The target is a bacterial SET domain-containing protein.

Target sequence: MINVASSASTQIISSHSFAEVIENTITKQKSLHALVPLKKGQLIHNFSAGQIFETPNYLTVQIGIKKHITLLPQFLQYANHSCNPNIFFDTTTMEVIALRDIEPSEELCFFYPSTELDMAQPFICYCGSKDCLQNIRGAVHIPADVLGRYKLTDFIREQLKNPS

Starting binder: MQPPTKLLQELQPIFIAGIEEMVAEGLSGPEFVKRMKEIIEQKPDKFSLLAELMKEVETFEDVVAAFKQALGSNFPERILELVQ

Modelled complex:
Amino acid sequence: MINVASSASTQIISSHSFAEVIENTITKQKSLHALVPLKKGQLIHNFSAGQIFETPNYLTVQIGIKKHITLLPQFLQYANHSCNPNIFFDTTTMEVIALRDIEPSEELCFFYPSTELDMAQPFICYCGSKDCLQNIRGAVHIPADVLGRYKLTDFIREQLKNPS
Amino acid sequence: MQPPTKLLQELQPIFIAGIEEMVAEGLSGPEFVKRMKEIIEQKPDKFSLLAELMKEVETFEDVVAAFKQALGSNFPERILELVQ
């Protein structure tokens, strides 16, 4: 009944004003965790474009049909996917917004299809939420009624108005 | 935006398949524990820390706890519905 020591399985990579980056030492997965309480609707932080690419890669967030940006500050890249997200990357205002009240130590996660139309690196999600989508492939692969449960960027909403 | 790491993507299916095998084959708790230890021990280069943690595992619940620590928020909670 020995509890596995949490400090042996995680380490702090970097600390910032509102969050810290933690690494799981077994899987090497990095994650972003709140350091302070955040309120629903709060502007958490602004972001800006680092590099701009015409095709997506594992570091980019989509802001246009052929426009994919890396994030500044760079630590925002460590926000993982959740099918029950607590933050939103608004690519019109370039702001990270809290979707609900967040307590210190909670992982900050966003819904990747909220910014990505058709993901270059799809994956299977096991986040455990009741309505987990499992296959995470981008907004174009999600039925409209399911997608309607989520806050989406203006870019994604625009693309989905006129399905080709 | 980062995909799950390669190690995370490899480890999740191991646990899921282990639970599925337990159910399909009717394995007892001790048989499941033995099976999971064998699987992890065969991959020491990738999962050496988990292999060390598994040395302390004795029960089904201990295996679950070890994988919860290893997978963190990516632990596939719903697969446990198959057991009961």
């Amino acid at each position: 009944m020995i509890n596995v020591a949490s400090s042996a399985s995680t380490q702090i990579i970097s600390s910032h004003s509102f969050a810290e980056v933690i690494e799981n030492t077994i899987t090497k997965q990095k994650s972003l965790h709140a350091l302070v309480p955040l309120k629903k609707g709060q502007l958490i932080h602004n972001f800006s474009a680092g590099q701009i690419f015409e095709t997506p890669n594992y570091l980019t967030v989509q802001i246009g049909i052929k426009k994919h940006i890396t994030l500044l500050p760079q630590f925002l890249q460590y926000a993982n996917h959740s099918c029950n997200p607590n933050i939103f990357f608004d690519t019109t205002t370039m702001e990270v917004i809290a979707l609900r009240d967040i307590e210190p130590s909670e992982e900050l996660c966003f819904f990747y299809p909220s910014t990505e139309l058709d993901m270059a690196q799809p994956f299977i999600c096991y986040c455990g939420s009741k309505d987990c989508l499992q296959n995470i492939r981008g907004a174009v692969h999600i039925p409209a009624d399911v997608l309607g449960r989520y806050k989406l960027t203006d870019f994604i909403r625009e693309q989905l108005k006129n399905p080709s | 935006m980062q995909p799950p790491t390669k190690l995370l993507q490899e480890l999740q299916p191991i646990f899921i398949a282990g639970i599925e095998e337990m159910v399909a084959e009717g394995l007892s708790g001790p048989e499941f524990v033995k099976r999971m230890k064998e699987i992890i021990e065969q991959k020491p280069d990738k999962f050496s820390l988990l292999a060390e943690l598994m040395k302390e595992v004795e029960t089904f619940e201990d295996v679950v706890a070890a994988f919860k620590q290893a997978l963190g928020s990516n632990f596939p909670e719903r697969i446990l519905e198959l057991v009961q």

All structures and changes in binding here are predictions, not measurements.

## Step 1

Problem: Replacing binder residues with F47Y, L49I, A70K and P76A would impair recognition of the target. True?

Solution: True; predicted recognition falls sharply, and no reliable pose emerges. In the starting binder, Leu49 (helix 3) and Ala70 (helix 4) pack against target Ile26, which loop residue Phe47 grazes. Ala70 also makes a backbone hydrogen bond to target Asn24, and loop residue Pro76 rests on target Tyr126. A long, charged lysine may fit poorly beside Ile26. The start remains the baseline, the best design so far.

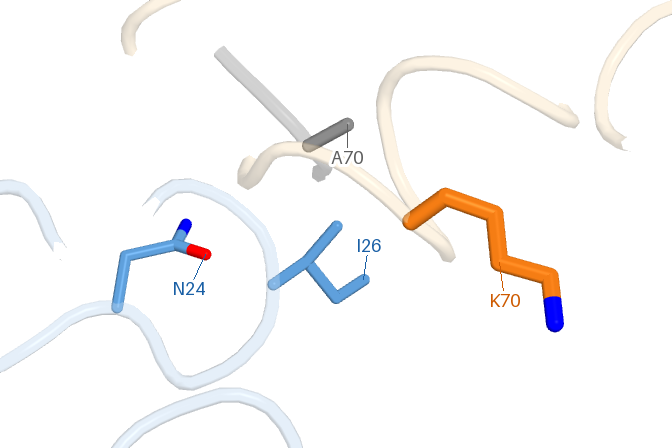
A70K near target Asn24 and Ile26, with the old side chain gray, the new one orange and target residues blue. Throughout, dashed lines are the polar contacts of just the one model drawn; the description keeps to bonds found in a majority of the models.

## Step 2

Problem: Say what P4V and L71T do to the interaction with the target.

Solution: They loosen it greatly in the model, leaving the binder's position uncertain. Pro4, in the N-terminal loop, packs on target Phe123, while Leu71 in helix 4 only brushes target Asn24 and Thr27. Valine lacks proline's rigid ring, and threonine suits helices less than leucine, so either could unsettle the binder's shape.

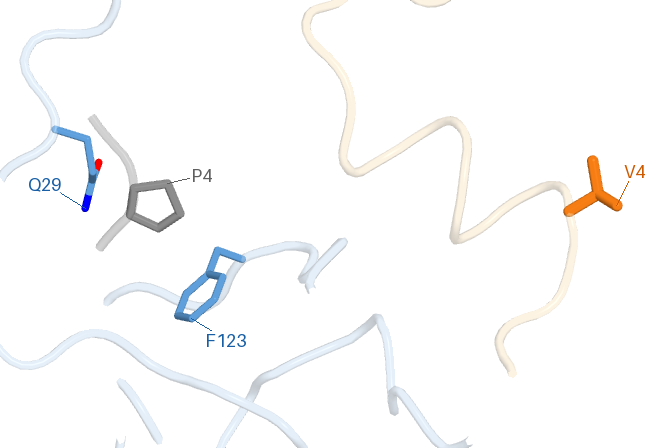
P4V, laid onto the earlier pose, with target Gln29 and Phe123.

## Step 3

Problem: Would you keep the Q2E, L53Y, L71D, G72P variant or drop it?

Solution: Drop it; predicted binding suffers badly, with no credible placement. Gln2, in the N-terminal loop, hydrogen-bonds to target Asn80 and the backbone of target Lys30. Glutamate loses the amide's hydrogen-bond donor and adds a charge. Leu53 (helix 3), Leu71 and loop residue Gly72 hardly reach the target, but their replacements could strain the fold.

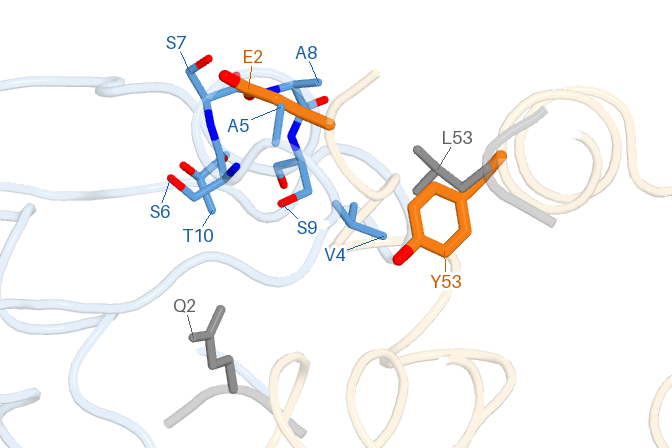
Q2E and L53Y, laid onto the earlier pose, with target Val4 through Thr10.

## Step 4

Problem: If D62E and Q69Y were adopted, would they be worth keeping for binding purposes?

Solution: Yes, predicted binding improves. Both lie in helix 4. Gln69 offers a hydrogen bond to target Ser9, whereas Tyr69 packs on target Ala8 and Ser9 and forms backbone hydrogen bonds with Ser9. Its broad ring plausibly gives this loop of small residues a surface to settle on. Position 62 loses a faint touch on target Met1, so tyrosine is the likelier contributor. Both replacements enter the baseline.

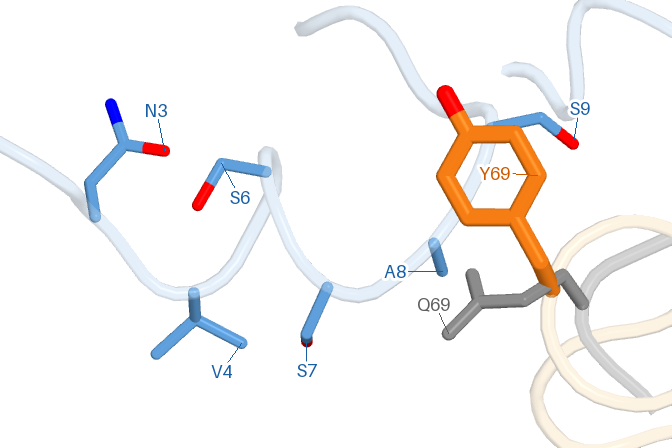
Q69Y with target Ser6, Ser7, Ala8 and Ser9.

## Step 5

Problem: How do Q2I, P4R, T5K and Y69F change affinity for the target?

Solution: They probably lower it greatly; the model cannot place the binder with confidence. Isoleucine cannot make Gln2's side-chain hydrogen bonds, and arginine replaces the compact proline on target Phe123. Lysine removes the hydroxyl of loop residue Thr5, which bonds to the backbone of target Thr27. These changes obscure any effect of losing Tyr69's hydroxyl.

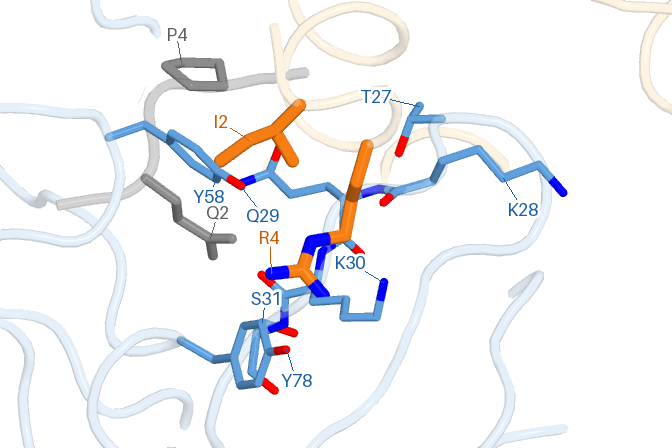
Q2I and P4R, laid onto the earlier pose, with target Gln29, Lys30, Tyr58 and Tyr78.

## Step 6

Problem: L7Q, L8V, P13K and P44K would impair recognition of the target. True?

Solution: Not true; predicted recognition stays about steady. In helix 1, Gln7 and Val8 still pack on target Thr27, and Val8 also on target Gln29, as the leucines do. These polar partners apparently do not require leucine. Lys13 gives up proline's contact with target Tyr126, and loop position 44 stays off the interface. Binder Pro3 gains target Gln121, while Tyr69 loses some backbone bonding. The baseline stands.

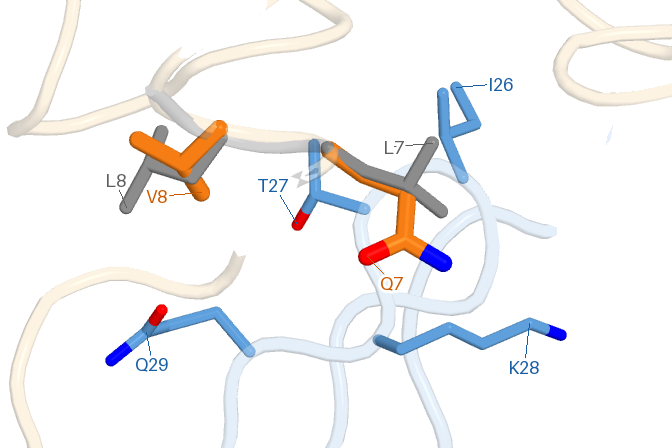
L8V and L7Q with target Thr27 and Gln29.

## Step 7

Problem: Say what M1D, Q2R, L7V and L50F do to the interaction.

Solution: They are predicted to loosen it severely, and no dependable complex forms. Binder Met1 pairs its backbone with target Tyr58 and Thr60 and packs on target Phe110 and Tyr112, an aromatic setting ill suited to charged aspartate. Arginine may be too long for Gln2's site. Valine shortens Leu7 beside target Thr27, while Leu50 (helix 3) has no lasting target contact.

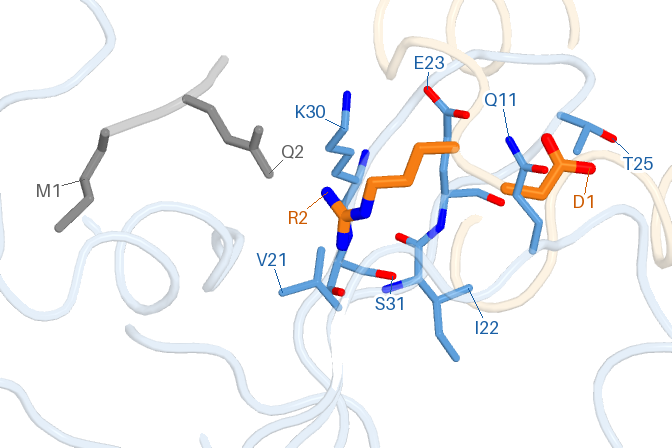
Q2R and M1D, laid onto the earlier pose, with target Glu23, Thr25, Lys30 and Ser31.

## Step 8

Problem: Would you keep the I16M, L50F, A70V, L71F variant or drop it?

Solution: Drop it; computed binding is far weaker. Val70 loses alanine's packing on target Ile26 and backbone bond to target Asn24, suggesting that this spot has little room for branching. Neither new phenylalanine holds a target contact, while Met16 (helix 1) packs on target Tyr126 as isoleucine does. Binder Arg78 gains target Ser129 and Tyr69's bonding shifts, evidently without compensating.

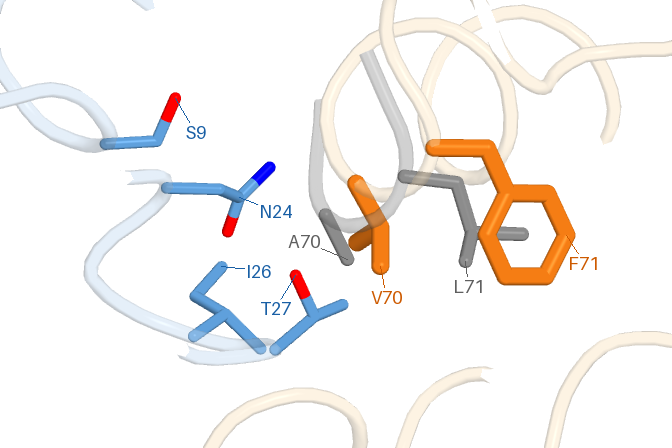
A70V and L71F with target Asn24, Ile26 and Thr27.

## Step 9

Problem: If Q2E, P3I, L7Y and G72Q were adopted, would they be worth keeping for binding?

Solution: No, predicted binding declines steeply, and the pose is unresolved. Glutamate again replaces Gln2's amide, and isoleucine removes the loop proline lying against target Tyr58. Tyr7 adds bulk near target Thr27, and Gln72 replaces a flexible glycine at the interface edge. Disruption of the N-terminal loop is a plausible cause.

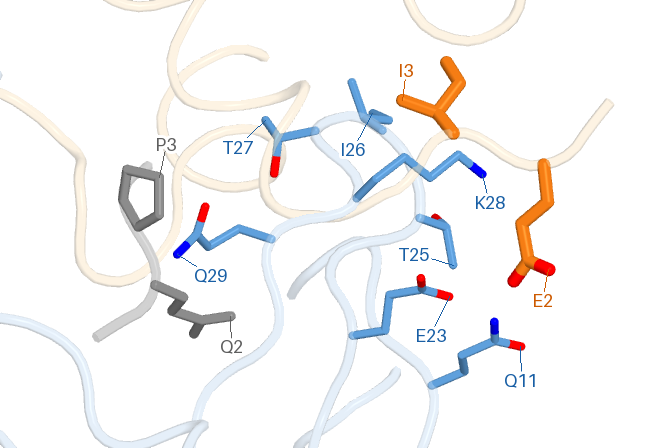
Q2E and P3I, laid onto the earlier pose, with target Thr25 through Gln29.

## Step 10

Problem: How do I16V, K46V, L49E and Y69A change affinity?

Solution: They probably lower it. Ala69 loses tyrosine's hold on target Ala8 and Ser9, making a backbone bond to target Asn24 instead. Val16 slips off target Tyr126, and loop position 46 remains out of contact. Glu49 retains packing on target Ile26 and adds a hydrogen bond to target Thr25. The missing ring is a likely cost, though it is not tested alone.

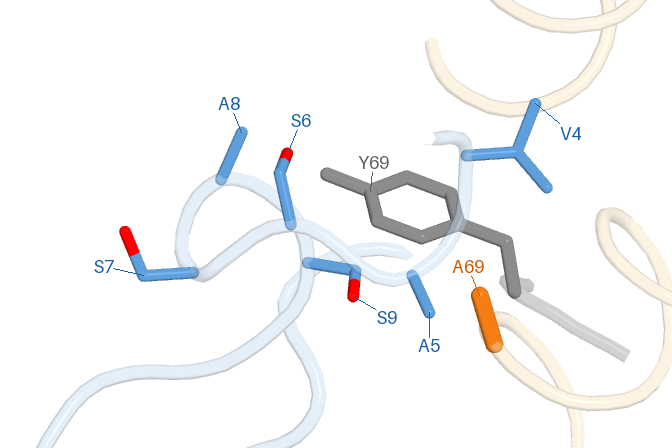
Y69A with target Ser7, Ala8 and Ser9.

## Step 11

Problem: L7S, P13M, A70Y and R78W would impair recognition. True?

Solution: True; modelled recognition is heavily impaired, with no convincing binding arrangement. Tyrosine may crowd the spot where Ala70 meets target Asn24 and Ile26. Serine offers target Thr27 less surface than Leu7, and methionine replaces Pro13 on target Tyr126. Tryptophan removes the charge of Arg78 (helix 5), which skims the target's Gly128 to Lys130 loop.

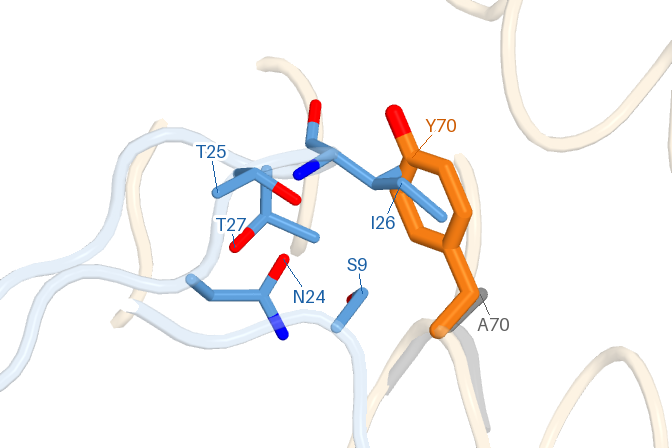
A70Y, laid onto the earlier pose, with target Asn24 and Ile26.

## Step 12

Problem: Say what M1F, P4W, T5L and L50Q do to the interaction.

Solution: They loosen it drastically in the prediction, which settles on no firm pose. Rigid phenylalanine may not fit where flexible Met1 lies against target Phe110 and Tyr112. Tryptophan greatly enlarges Pro4, and leucine lacks Thr5's hydroxyl. Gln50 makes a position away from the interface polar, possibly disturbing the fold.

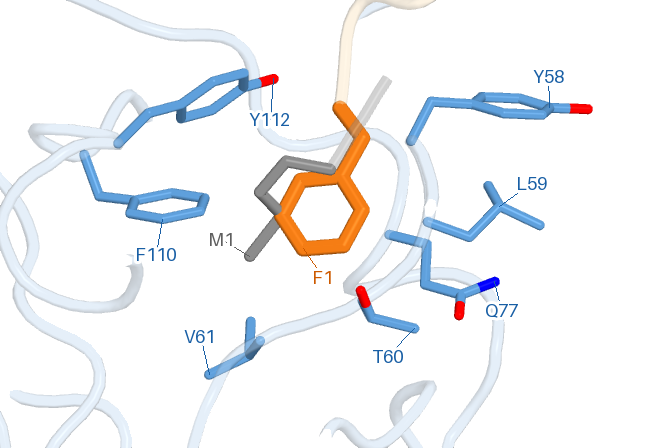
M1F with target Tyr58, Thr60, Phe110 and Tyr112.

## Step 13

Problem: Would you keep the L7M, F47L, L71I, R78L variant or drop it?

Solution: Drop it; expected binding is much poorer, and the binder's placement is doubtful. Leu7 packs on target Thr27, but Phe47, Leu71 and Arg78 make only glancing contacts. Apart from the lost arginine charge, these replacements swap one hydrophobic side chain for another. The contacts do not explain so large a decline.

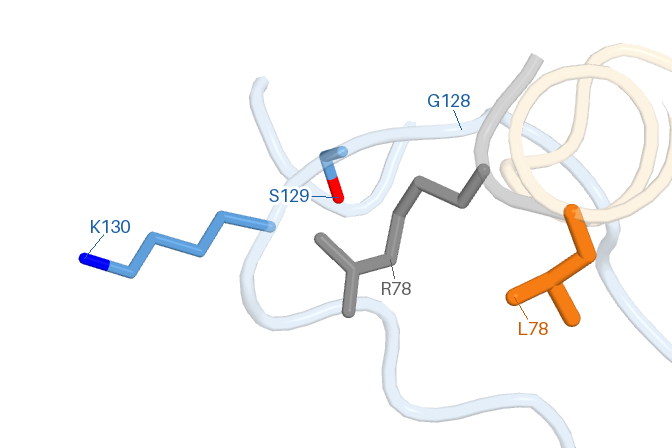
R78L, laid onto the earlier pose, with target Gly128, Ser129 and Lys130.

## Step 14

Problem: If I16V, L49E, E77K and L82K were adopted, would they be worth keeping for binding?

Solution: Yes, modelled binding improves. Val16 maintains packing on target Tyr126, and Glu49 on target Ile26, presumably through its methylene groups. Positions 77 and 82 in helix 5 have no stable target contact before or after, while binder Met1 gains target Met119. The cause of the gain is unclear, especially as I16V and L49E also appear in step 10. All four join the baseline.

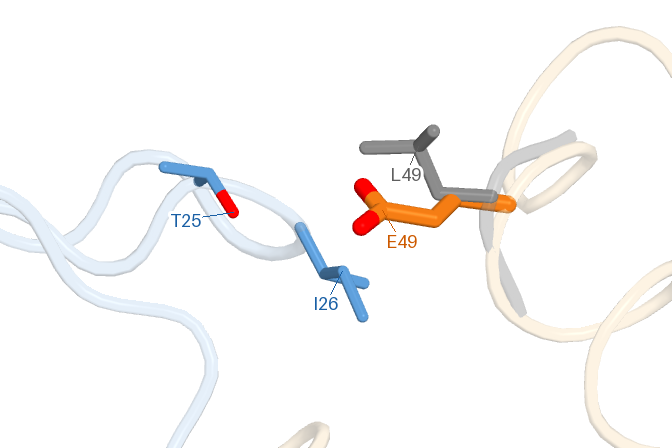
L49E with target Thr25 and Ile26.

## Step 15

Problem: How do Q2P and Y69L change affinity?

Solution: They probably lower it. Pro2 keeps the backbone bond to target Tyr112 and packs on target Leu59, but forfeits glutamine's hydrogen bonds to target Lys30, Tyr78 and Asn80. Leu69 keeps a backbone bond to target Ser9 but loses tyrosine's packing on target Ala8, Ser9 and Ile26. Either loss could account for the decline.

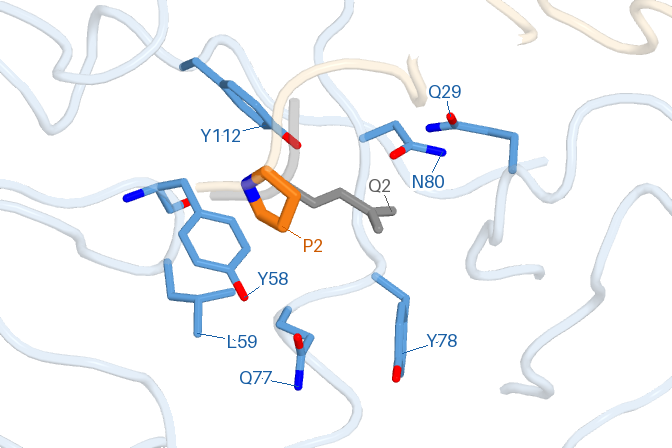
Q2P with target Leu59, Tyr78, Asn80 and Tyr112.

## Step 16

Problem: L8N, Q9V, P13R and L71F would impair recognition. True?

Solution: True; predicted recognition is impaired. In helix 1, Asn8 keeps target Thr27 but loses target Gln29, Val9 loses a light touch on target Phe123, and Arg13 leaves target Tyr126. Phe71 gains a backbone bond to target Asn24, and binder Lys77 reaches target Gly128. However, binder Met1 loses target Met119 and Tyr69's bonding thins, so small losses may add up.

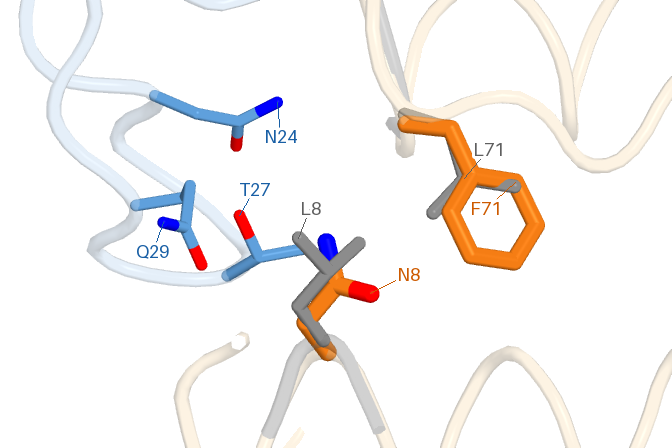
L8N and L71F with target Asn24, Thr27 and Gln29.

## What the predictions favor

The best design is that of step 14, carrying I16V, L49E, D62E, Q69Y, E77K and L82K. It is predicted to bind far better than the start, with a confidently modelled interface.

Final binder: MQPPTKLLQELQPIFVAGIEEMVAEGLSGPEFVKRMKEIIEQKPDKFSELAELMKEVETFEEVVAAFKYALGSNFPKRILEKVQ

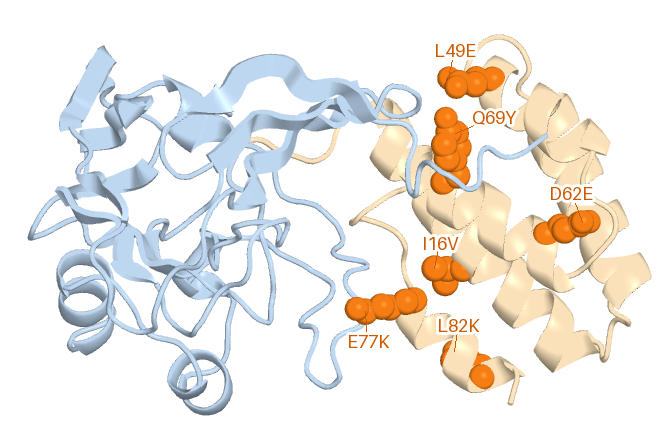
The final complex, with the target pale blue, the binder pale orange and side chains that differ from the start as orange spheres.

The predictions favor an intact N-terminal loop on the binder. That means flexible, hydrophobic Met1 against target Phe110 and Tyr112, and Gln2's neutral amide bonding to target Lys30, Tyr78 and Asn80. Compact Pro3 and Pro4 lie on target Tyr58 and Phe123, and Thr5's hydroxyl reaches target Thr27.

In helix 4, they favor Tyr69's broad ring over target Ala8 and Ser9, beside a small Ala70 against target Asn24 and Ile26. Binder positions 7, 8, 16 and 49 seem more forgiving, accepting glutamine, valine, valine and glutamate respectively while still packing on the target.

Replacements are never tested singly, so these preferences are inferences. The predictions argue against altering the first five residues, enlarging Ala70, giving up Tyr69 or replacing Leu71, even though that leucine scarcely meets the target.